An antibody Fv against a universal stress protein

Our starting design is an antibody Fv that sits against a helix and the neighboring strands of its target, a universal stress protein from Desulfomonile tiedjei.

The target: MGKRVLVAVDLHSAPEASITYGIELAARIKAPLSLIAISSSRPQGKSAARLSSSKNIDTVEDKWMDRAAAESQQKAVNLEIFVASGRFLDELIRFVRSQPTIHFIVMAAKDGSKFTSALGRLREEFDGEILLVEKAGKVTRVSDLYVQSSLWENSA

The starting Fv: VH: EVQLVESGGGLVQPGGSLRLSCAASGFTFSYLSAHWVRQAPGKGLEWVASIDGSDGNTYYADSVKGRFTISADTSKNTAYLQMNSLRAEDTAVYYCAREDILYVFKPAFYYWGQGTLVTVSS VL: DIQMTQSPSSLSASVGDRVTITCRASQSIGYNLAWYQQKPGKAPKLLIYSASSLQSGVPSRFSGSRSGTDFTLTISSLQPEDFATYYCQQLNTYPSITATFGQGTKVEIK

This is the structural model for those sequences.
Amino acid sequence: MGKRVLVAVDLHSAPEASITYGIELAARIKAPLSLIAISSSRPQGKSAARLSSSKNIDTVEDKWMDRAAAESQQKAVNLEIFVASGRFLDELIRFVRSQPTIHFIVMAAKDGSKFTSALGRLREEFDGEILLVEKAGKVTRVSDLYVQSSLWENSA
Amino acid sequence: EVQLVESGGGLVQPGGSLRLSCAASGFTFSYLSAHWVRQAPGKGLEWVASIDGSDGNTYYADSVKGRFTISADTSKNTAYLQMNSLRAEDTAVYYCAREDILYVFKPAFYYWGQGTLVTVSS
Amino acid sequence: DIQMTQSPSSLSASVGDRVTITCRASQSIGYNLAWYQQKPGKAPKLLIYSASSLQSGVPSRFSGSRSGTDFTLTISSLQPEDFATYYCQQLNTYPSITATFGQGTKVEIK
């Protein structure tokens, strides 16, 4: 019975608070951790590719991946890293559909109606928990009520 | 909103048994823990038992080991406390409590039920 | 086994007073300490988690602090609604669960 934690990040700007929280959650619930890094600056490719080595990512991205690996090892968390190209939430939804063991999605909070609308779509497509992490570490659960409230705030 | 509702308390003779339930609503059962805490009349809070949803491991206060069994049914979002070989000193209000997924590395009992009274008397 | 020694067991104070309640752990527990308020006939309510973090909706007159294994709950200006019993609690949930309450401190308004 899979209870996998998925952290979804932008490939070029990984928010360390989301990664740290995702590792702590996986450790606490004794679950495997997957990290999907999505690049919107590259053409949409095939399905997300599992990384077998850190050498196939440029040096800027190596920093946060090395830190994630070290933190996961320290907490005895099994980490897998995946890379995908395309629109962030489109690729995230595609990945989640292909991975039925995912129960938690962890990602950085973003401002704006485009993010809120796409988040509403994710909420409809995914039965598990969606957790938004702010830079300072505050975590918010995404419910149907949360999505409605965010749309109300942004529609002004 | 998260709500916890205890049930199953009542009057029982020494040596008897009761089963308490704690039904949770307002969130999906998580892999976090469920806890039972009791309070005898005029006394303080005493932790009784916990079940860790992540691995199913159970933990008990020495005062109840071998007599009480905690369990959970994730499909019903409900935790249970089976109390056997009850004694007069088990008379208390029994609360269930839960931590919050948002605070996984800052554990506390963020949610409490209103309690159910167990009276063990001849 | 971790023991939590809470003092005083009771105190009387006037509205506006500064109230301090202490709790000592028998061994290091880091910041894994919470404070609860309980009014007669009601369930406990979380005030402080992680030794010093204020729970949402709790008035700012409440604060918590840590010095080693000594923990303090402070009410900077006691209000009539603060008449209650206060409990400290050690709680660790990983890798295994340990949980221990202090004996409680009853705060009475003079």
């Amino acid at each position: 019975m899979g209870k996998r934690v998925l952290v979804a990040v932008d490939l070029h700007s990984a928010p360390e608070a989301s990664i740290t929280y995702g590792i702590e959650l996986a450790a606490r619930i004794k679950a495997p951790l997957s990290l999907i890094a999505i690049s919107s600056s590259r053409p949409q490719g095939k399905s997300a590719a599992r990384l077998s080595s850190s050498k196939n990512i440029d040096t800027v991205e190596d920093k946060w991946m090395d830190r994630a690996a070290a933190e996961s090892q320290q907490k005895a968390v099994n980490l897998e890293i995946f890379v995908a190209s395309g629109r962030f939430l489109d690729e995230l939804i595609r990945f989640v559909r292909s991975q039925p063991t995912i129960h938690f999605i962890v990602m950085a909070a973003k401002d704006g109606s485009k993010f809120t609308s796409a988040l509403g779509r994710l909420r409809e497509e995914f039965d598990g928990e969606i957790l938004l992490v702010e830079k300072a570490g505050k975590v918010t659960r995404v419910s149907d009520l949360y999505v409605q409230s965010s749309l109300w705030e942004n529609s002004a | 909103e998260v709500q916890l509702v205890e049930s199953g308390g009542g009057l029982v003779q020494p040596g008897g048994s009761l089963r308490l339930s704690c039904a949770a609503s307002g969130f999906t059962f998580s892999y976090l823990s469920a806890h039972w805490v009791r309070q005898a009349p005029g006394k303080g809070l005493e932790w009784v038992a916990s079940i860790d949803g992540s691995d199913g491991n159970t933990y008990y206060a020495d005062s109840v080991k071998g007599r009480f069994t905690i369990s959970a049914d994730t499909s019903k979002n409900t935790a249970y406390l089976q109390m056997n070989s009850l004694r007069a000193e088990d008379t208390a209000v029994y609360y269930c409590a839960r931590e919050d997924i948002l605070y996984v590395f800052k554990p506390a009992f963020y949610y409490w039920g209103q309690g159910t009274l167990v009276t063990v008397s001849s | 086994d971790i023991q939590m020694t809470q003092s005083p067991s009771s105190l009387s104070a006037s509205v506006g007073d500064r109230v301090t309640i202490t709790c000592r752990a028998s061994q290091s527990i880091g910041y894994n300490l919470a404070w609860y308020q309980q009014k007669p006939g009601k369930a406990p309510k979380l005030l402080i988690y992680s030794a010093s973090s204020l729970q949402s909706g709790v008035p700012s007159r409440f604060s918590g602090s840590r010095s080693g294994t000594d923990f303090t709950l402070t009410i900077s200006s006691l209000q009539p609604e603060d008449f209650a019993t206060y409990y400290c609690q050690q709680l660790n949930t990983y890798p295994s669960i340990t949980a221990t309450f202090g004996q409680g401190t009853k705060v009475e308004i003079k």

Every structure here is modelled, so take each effect on binding as a prediction rather than a measurement. HC and LC are the antibody's heavy and light chains, each numbered sequentially.

CDR-H3 supplies a nonpolar surface: HC I101, L102, V104 and F105 together cover target E24, L25, R28, F104, V139 and R141. Around them, HC D52, D55, E99 and D100 form salt bridges with the basic target residues R28, K30 and R141. At each step we compare a variant with the parent, the best design so far.

1. We begin with HC D55P, I101R and L102F, and predicted affinity decreases sharply. In the parent, HC D55 pairs with target K30, HC I101 rests on target L25 and F104, and HC L102 meets target V139 and R141. The variant has no reliable pose. Losing a salt bridge while pushing charge into a nonpolar patch could explain that, but we cannot separate the three mutations.

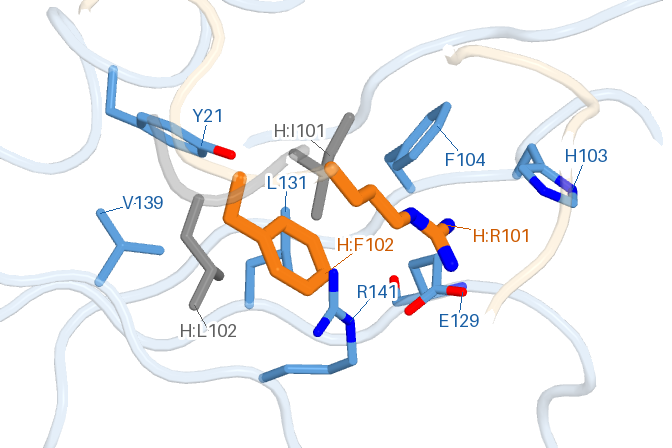
HC L102F and I101R on the parent's pose near target Y21, F104, V139 and R141, with old side chains gray, new ones orange and target residues blue. These views use one predicted model apiece and draw its polar contacts as dashes; the text goes by what most predictions agree on, which may be fewer bonds.

2. Next is HC V104R alone. The modelled interaction gets much weaker. Valine lies against target E24, L25 and R28, whereas with arginine the antibody cannot be placed with confidence. A long, positive side chain probably fits poorly so close to the helix and to the target's own arginine.

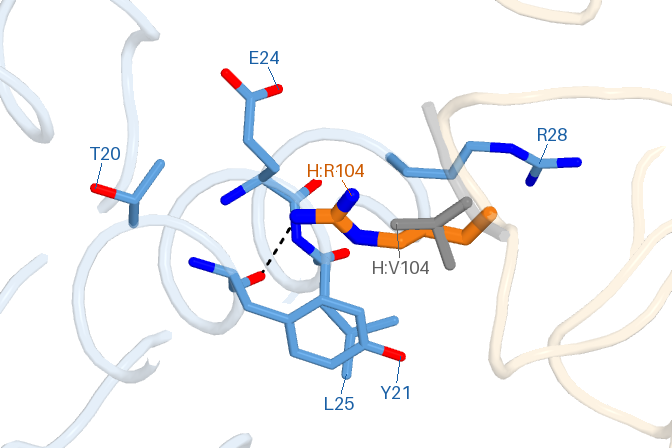
HC V104R beside target E24, L25 and R28.

3. HC L32P, D52W and S54D together are far inferior by the score. HC D52 gives up salt bridges to target R28 and K30, a charge arrives where HC S54 touches target I29, and proline may distort CDR-H1. Any of these could matter, and there is no trustworthy pose to examine.

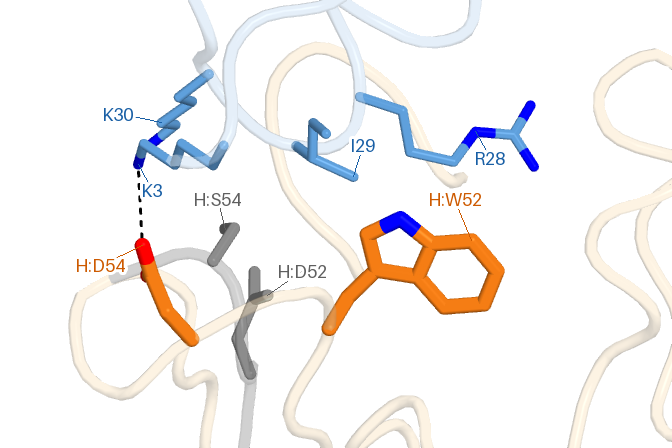
HC D52W and S54D near target K3, R28, I29 and K30.

4. With HC Y31H, predicted affinity is about unchanged. Histidine lies against target K3, I29 and F104 just as tyrosine does, so a smaller ring appears to do the same job. We keep the starting design.

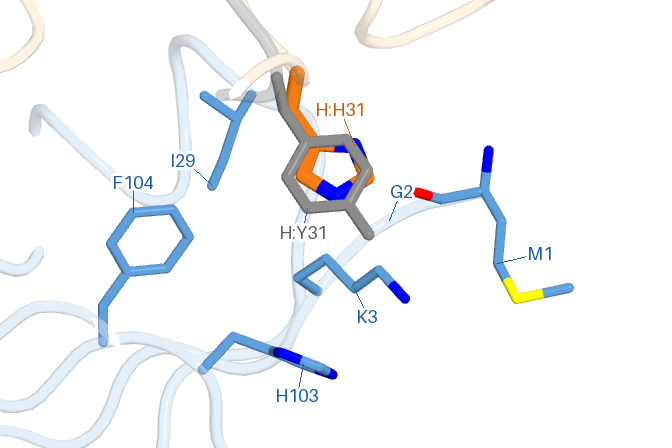
HC Y31H among target K3, I29, H103 and F104.

5. Now take LC Y31N. The modelled interaction gets stronger, and this becomes the parent. Neither side chain at this CDR-L1 position keeps a steady contact with the target. A hydrogen bond appears elsewhere, between HC T28 and target E129, but the local contacts do not explain the gain.

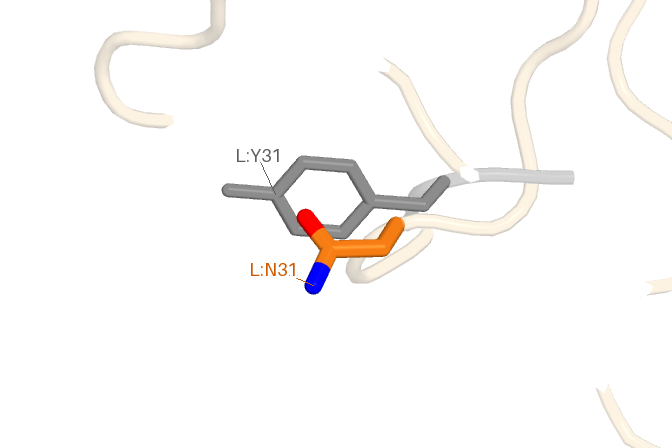
LC Y31N, with no target residue close enough to draw.

6. This step combines HC T28N with LC T93Q and Y94V, and predicted affinity decreases. Two hydrogen bonds go, from HC T28 to target E129 and from LC T93 to target R28. The valine also loses the tyrosine's packing against target A27 and R28. Elsewhere, HC F27 gains contact with target R141, but HC D52 loses its bridge to target K30. The losses plausibly add up, and the parent stays.

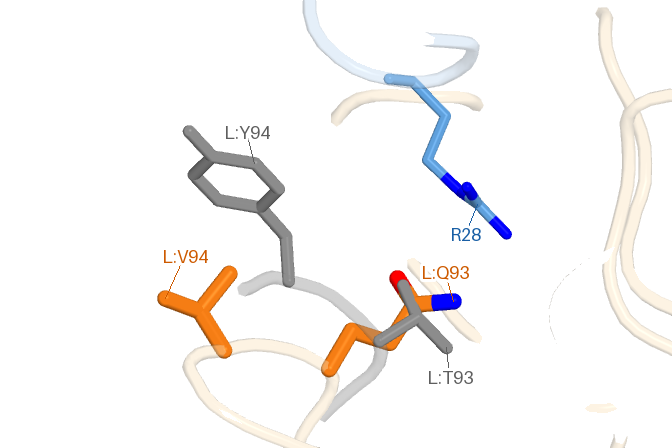
LC Y94V and T93Q beside target R28, with the parent laid onto the new pose.

7. HC K106H comes out about level by the score. Neither lysine nor histidine at this CDR-H3 position steadily engages the target. HC F105 picks up target T20 and Y21, and HC S54 reaches target K30, while HC V104 lets go of target R28. We stay with the parent.

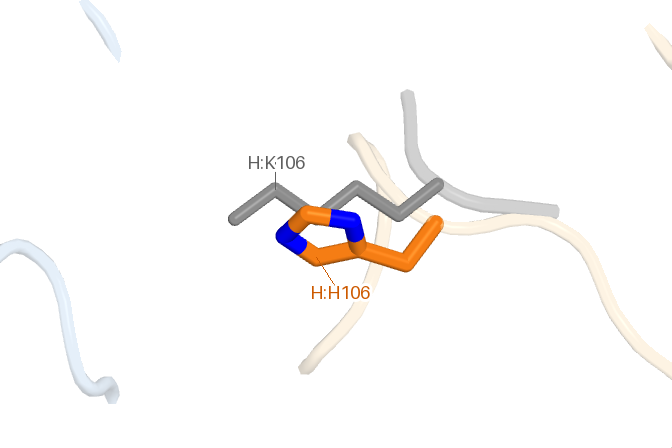
HC K106H, with no target residue within drawing range.

8. Here HC G53L and K106H come with LC T93V. Predicted affinity increases, and all three are carried forward. Only the CDR-L3 position makes steady contact, trading a hydrogen bond to target R28 for packing against it. HC Y31 gains a hydrogen bond to target H103, and HC S54 and F105 add contacts with target K30 and T20, respectively. Meanwhile, target R28 loses a hydrogen bond from HC S33, a salt bridge from HC D52 and packing from HC V104. HC K106H was neutral alone, but we cannot assign the gain to either of the other mutations.

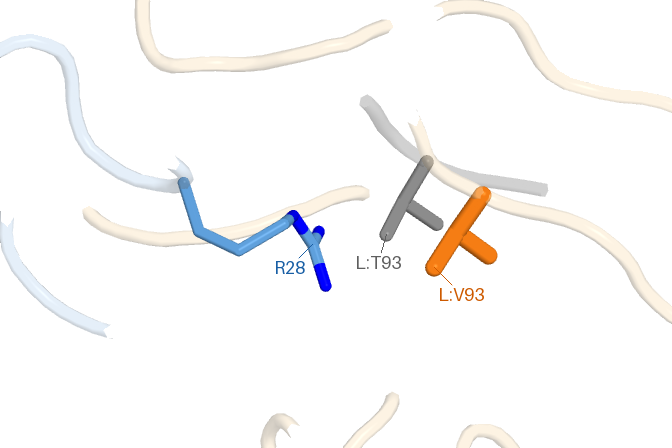
LC T93V next to target R28.

9. We try HC S33H in CDR-H1, and the modelled interaction holds roughly steady. Serine only grazes target R28 in this parent, and histidine makes no lasting contact. The backbone of HC V104 gains a hydrogen bond to that arginine, while LC V93 slips off it and HC S54 releases target K30. These shifts may cancel, and the parent is retained.

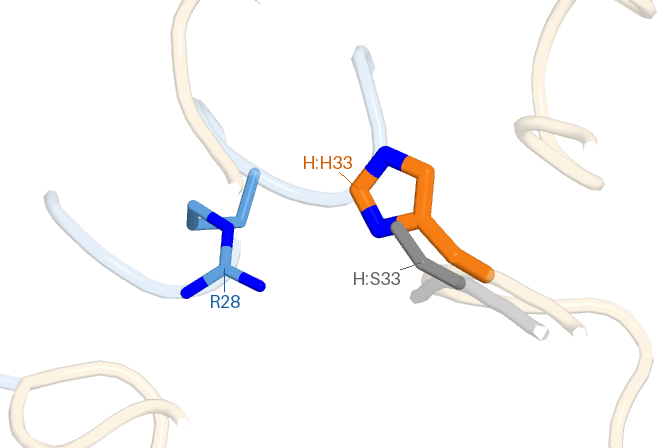
HC S33H near target R28.

10. Consider HC L32D and V104D with LC Y94K. Predicted affinity decreases steeply. In the parent, HC L32 leans on target R28 and HC V104 on target Y21 and E24, while LC Y94 has no stable partner. No dependable pose emerges for the variant. An aspartate beside target E24 could be repelled, although this step does not isolate that effect.

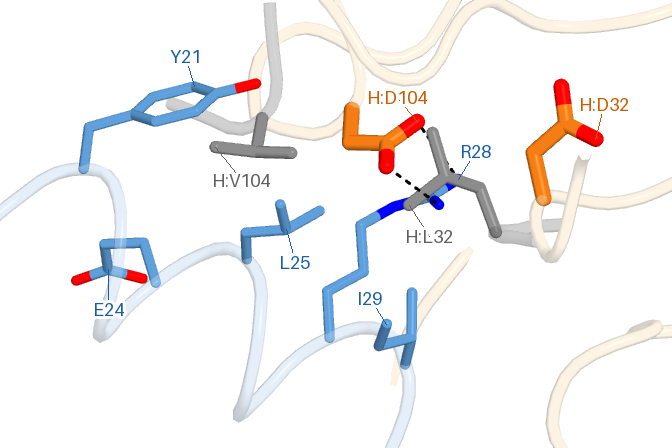
HC V104D and L32D with target Y21, E24, L25, R28 and I29.

11. HC L32T, on its own, is inferior by the score. Leucine packs against target R28, which the shorter threonine hardly reaches. HC S33 and D52 regain their polar links to that arginine, and HC S54 gains a backbone hydrogen bond to target K3 while losing its packing on target K30. The added polar contacts apparently do not repay the lost packing, so leucine stays.

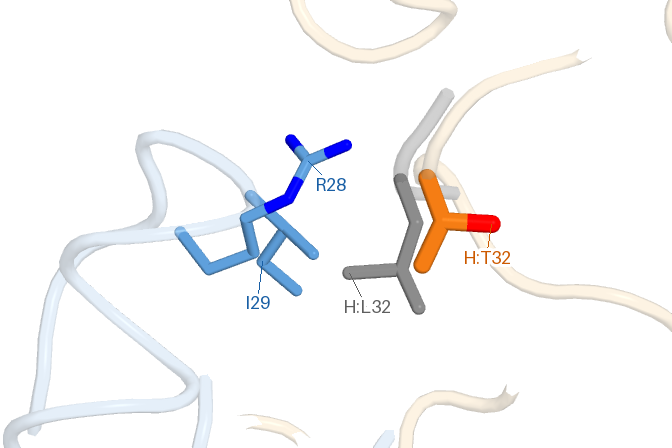
HC L32T beside target R28 and I29.

12. HC I101V leaves predicted affinity about where it was. Valine keeps the backbone hydrogen bond to target Y21 and the contact with target L25, but no longer reaches target F104. A salt bridge gained between HC D100 and target R141 may compensate. We keep isoleucine.

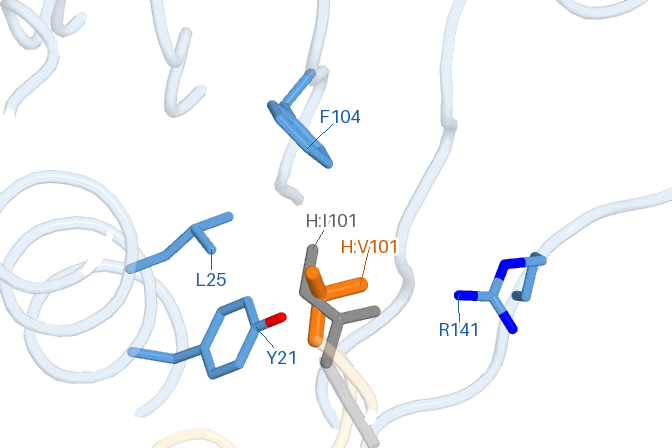
HC I101V among target Y21, L25, F104 and R141.

13. With HC Y31R, the modelled interaction is much the same. Arginine still lies along target I29 and F104, but loses tyrosine's packing and hydrogen bond with target H103. Those two contacts seem dispensable, and the parent stands.

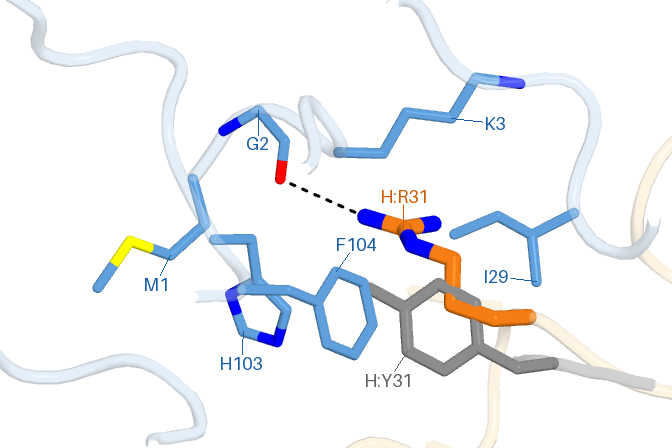
HC Y31R near target I29, H103 and F104.

14. HC F105W is roughly tied with the parent by the score. Tryptophan keeps target T20, Y21 and E24 and extends to target G137, while HC V104 regains target R28. Touching more of the target brings no clear predicted benefit here, so the mutation is set aside.

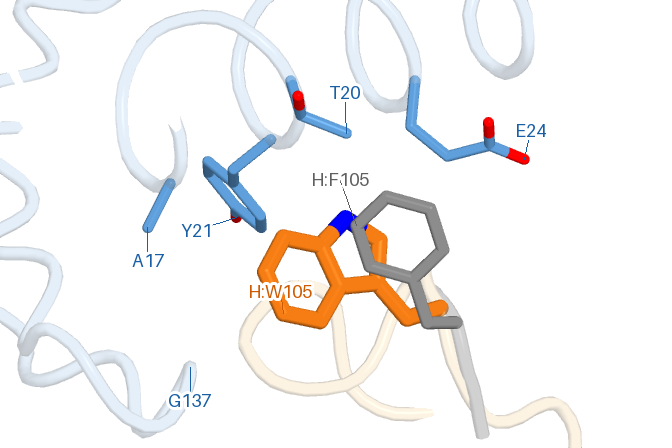
HC F105W with target T20, Y21, E24 and G137.

15. Now HC Y31K, S54Y and F105P arrive together, and predicted affinity hardly moves. Lysine loses the packing on target I29, H103 and F104. The new tyrosine keeps target I29 but lacks serine's hydrogen bonds to target R28 and K30, and proline holds target Y21 and E24 without T20. Contacts gained by HC S33 and V104 with target R28 may offset the losses. None of the three is kept.

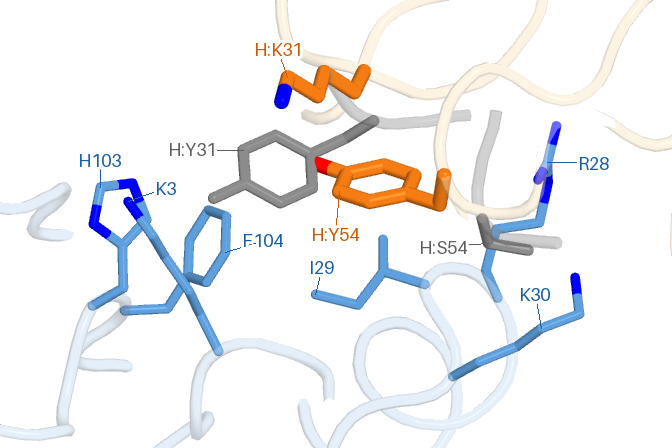
HC S54Y and Y31K near target R28, I29, K30, H103 and F104.

16. We turn to HC F105L, which is superior by the score and becomes the parent. Leucine touches the same target residues as phenylalanine: T20, Y21 and E24. The gains lie nearby, where HC V104 recovers target R28, and LC Y94 both packs against and hydrogen bonds to target E24. Perhaps leucine lets its neighbors settle onto the helix while still covering its own patch.

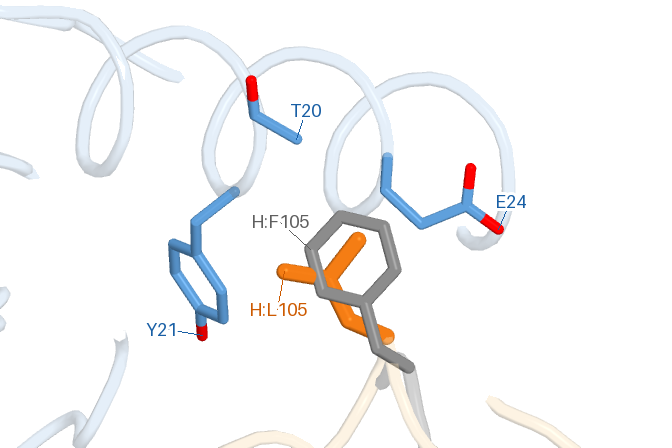
HC F105L against target T20, Y21 and E24.

17. With HC T28S, L32W and V104W, the modelled interaction gets far weaker. In the parent, HC T28 only brushes target E129, but HC L32 rests on target R28, and HC V104 sits among target Y21, E24, L25 and R28. Two tryptophans may well crowd this region, though without a credible pose that remains an inference.

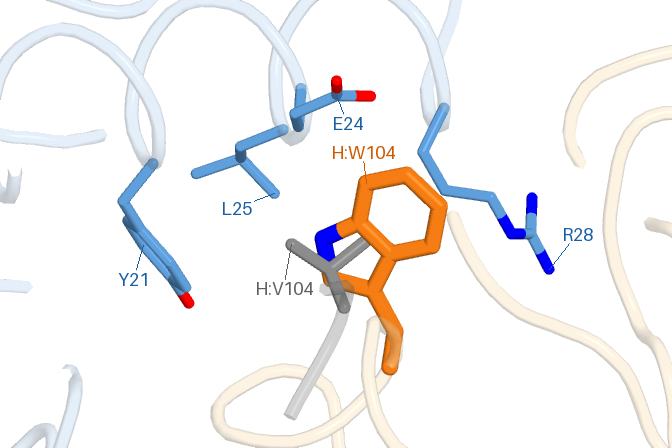
HC V104W among target Y21, E24, L25 and R28.

The best design overall is the one from step 16. It carries HC G53L, F105L and K106H with LC Y31N and T93V, has a confidently modelled interface, and is far superior to the start by the score.

Its sequence: VH: EVQLVESGGGLVQPGGSLRLSCAASGFTFSYLSAHWVRQAPGKGLEWVASIDLSDGNTYYADSVKGRFTISADTSKNTAYLQMNSLRAEDTAVYYCAREDILYVLHPAFYYWGQGTLVTVSS VL: DIQMTQSPSSLSASVGDRVTITCRASQSIGNNLAWYQQKPGKAPKLLIYSASSLQSGVPSRFSGSRSGTDFTLTISSLQPEDFATYYCQQLNVYPSITATFGQGTKVEIK

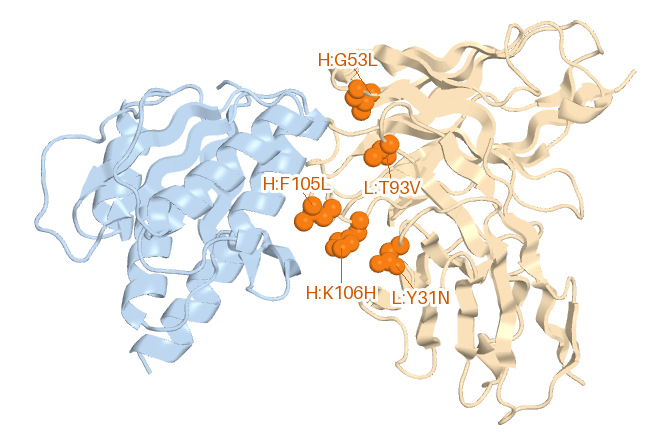
The final complex, with the target pale blue, the antibody pale orange and the side chains that differ from the start as orange spheres.

So what does this target want? The predictions favor moderately sized nonpolar side chains along its helix: HC I101 on target L25 and F104, HC V104 among target Y21, E24, L25 and R28, and HC L105 on target T20, Y21 and E24. Valine serves about as well at HC 101, and leucine outscores both aromatics tried at HC 105.

Around that core, the favored design gives target R28 both a charge partner, HC E99, and packing from HC L32 and LC V93 and Y94. Target K30 is met by the acidic HC D52 and D55 and a hydrogen bond from HC S54. HC 31 is comparatively tolerant.

The predictions argue against arginine at HC 104 and against shortening HC L32 to threonine. They also caution against aspartate or tryptophan at either position, charge at HC 101, and removing the acids that face target K30, though those warnings come only from mutations made in combination.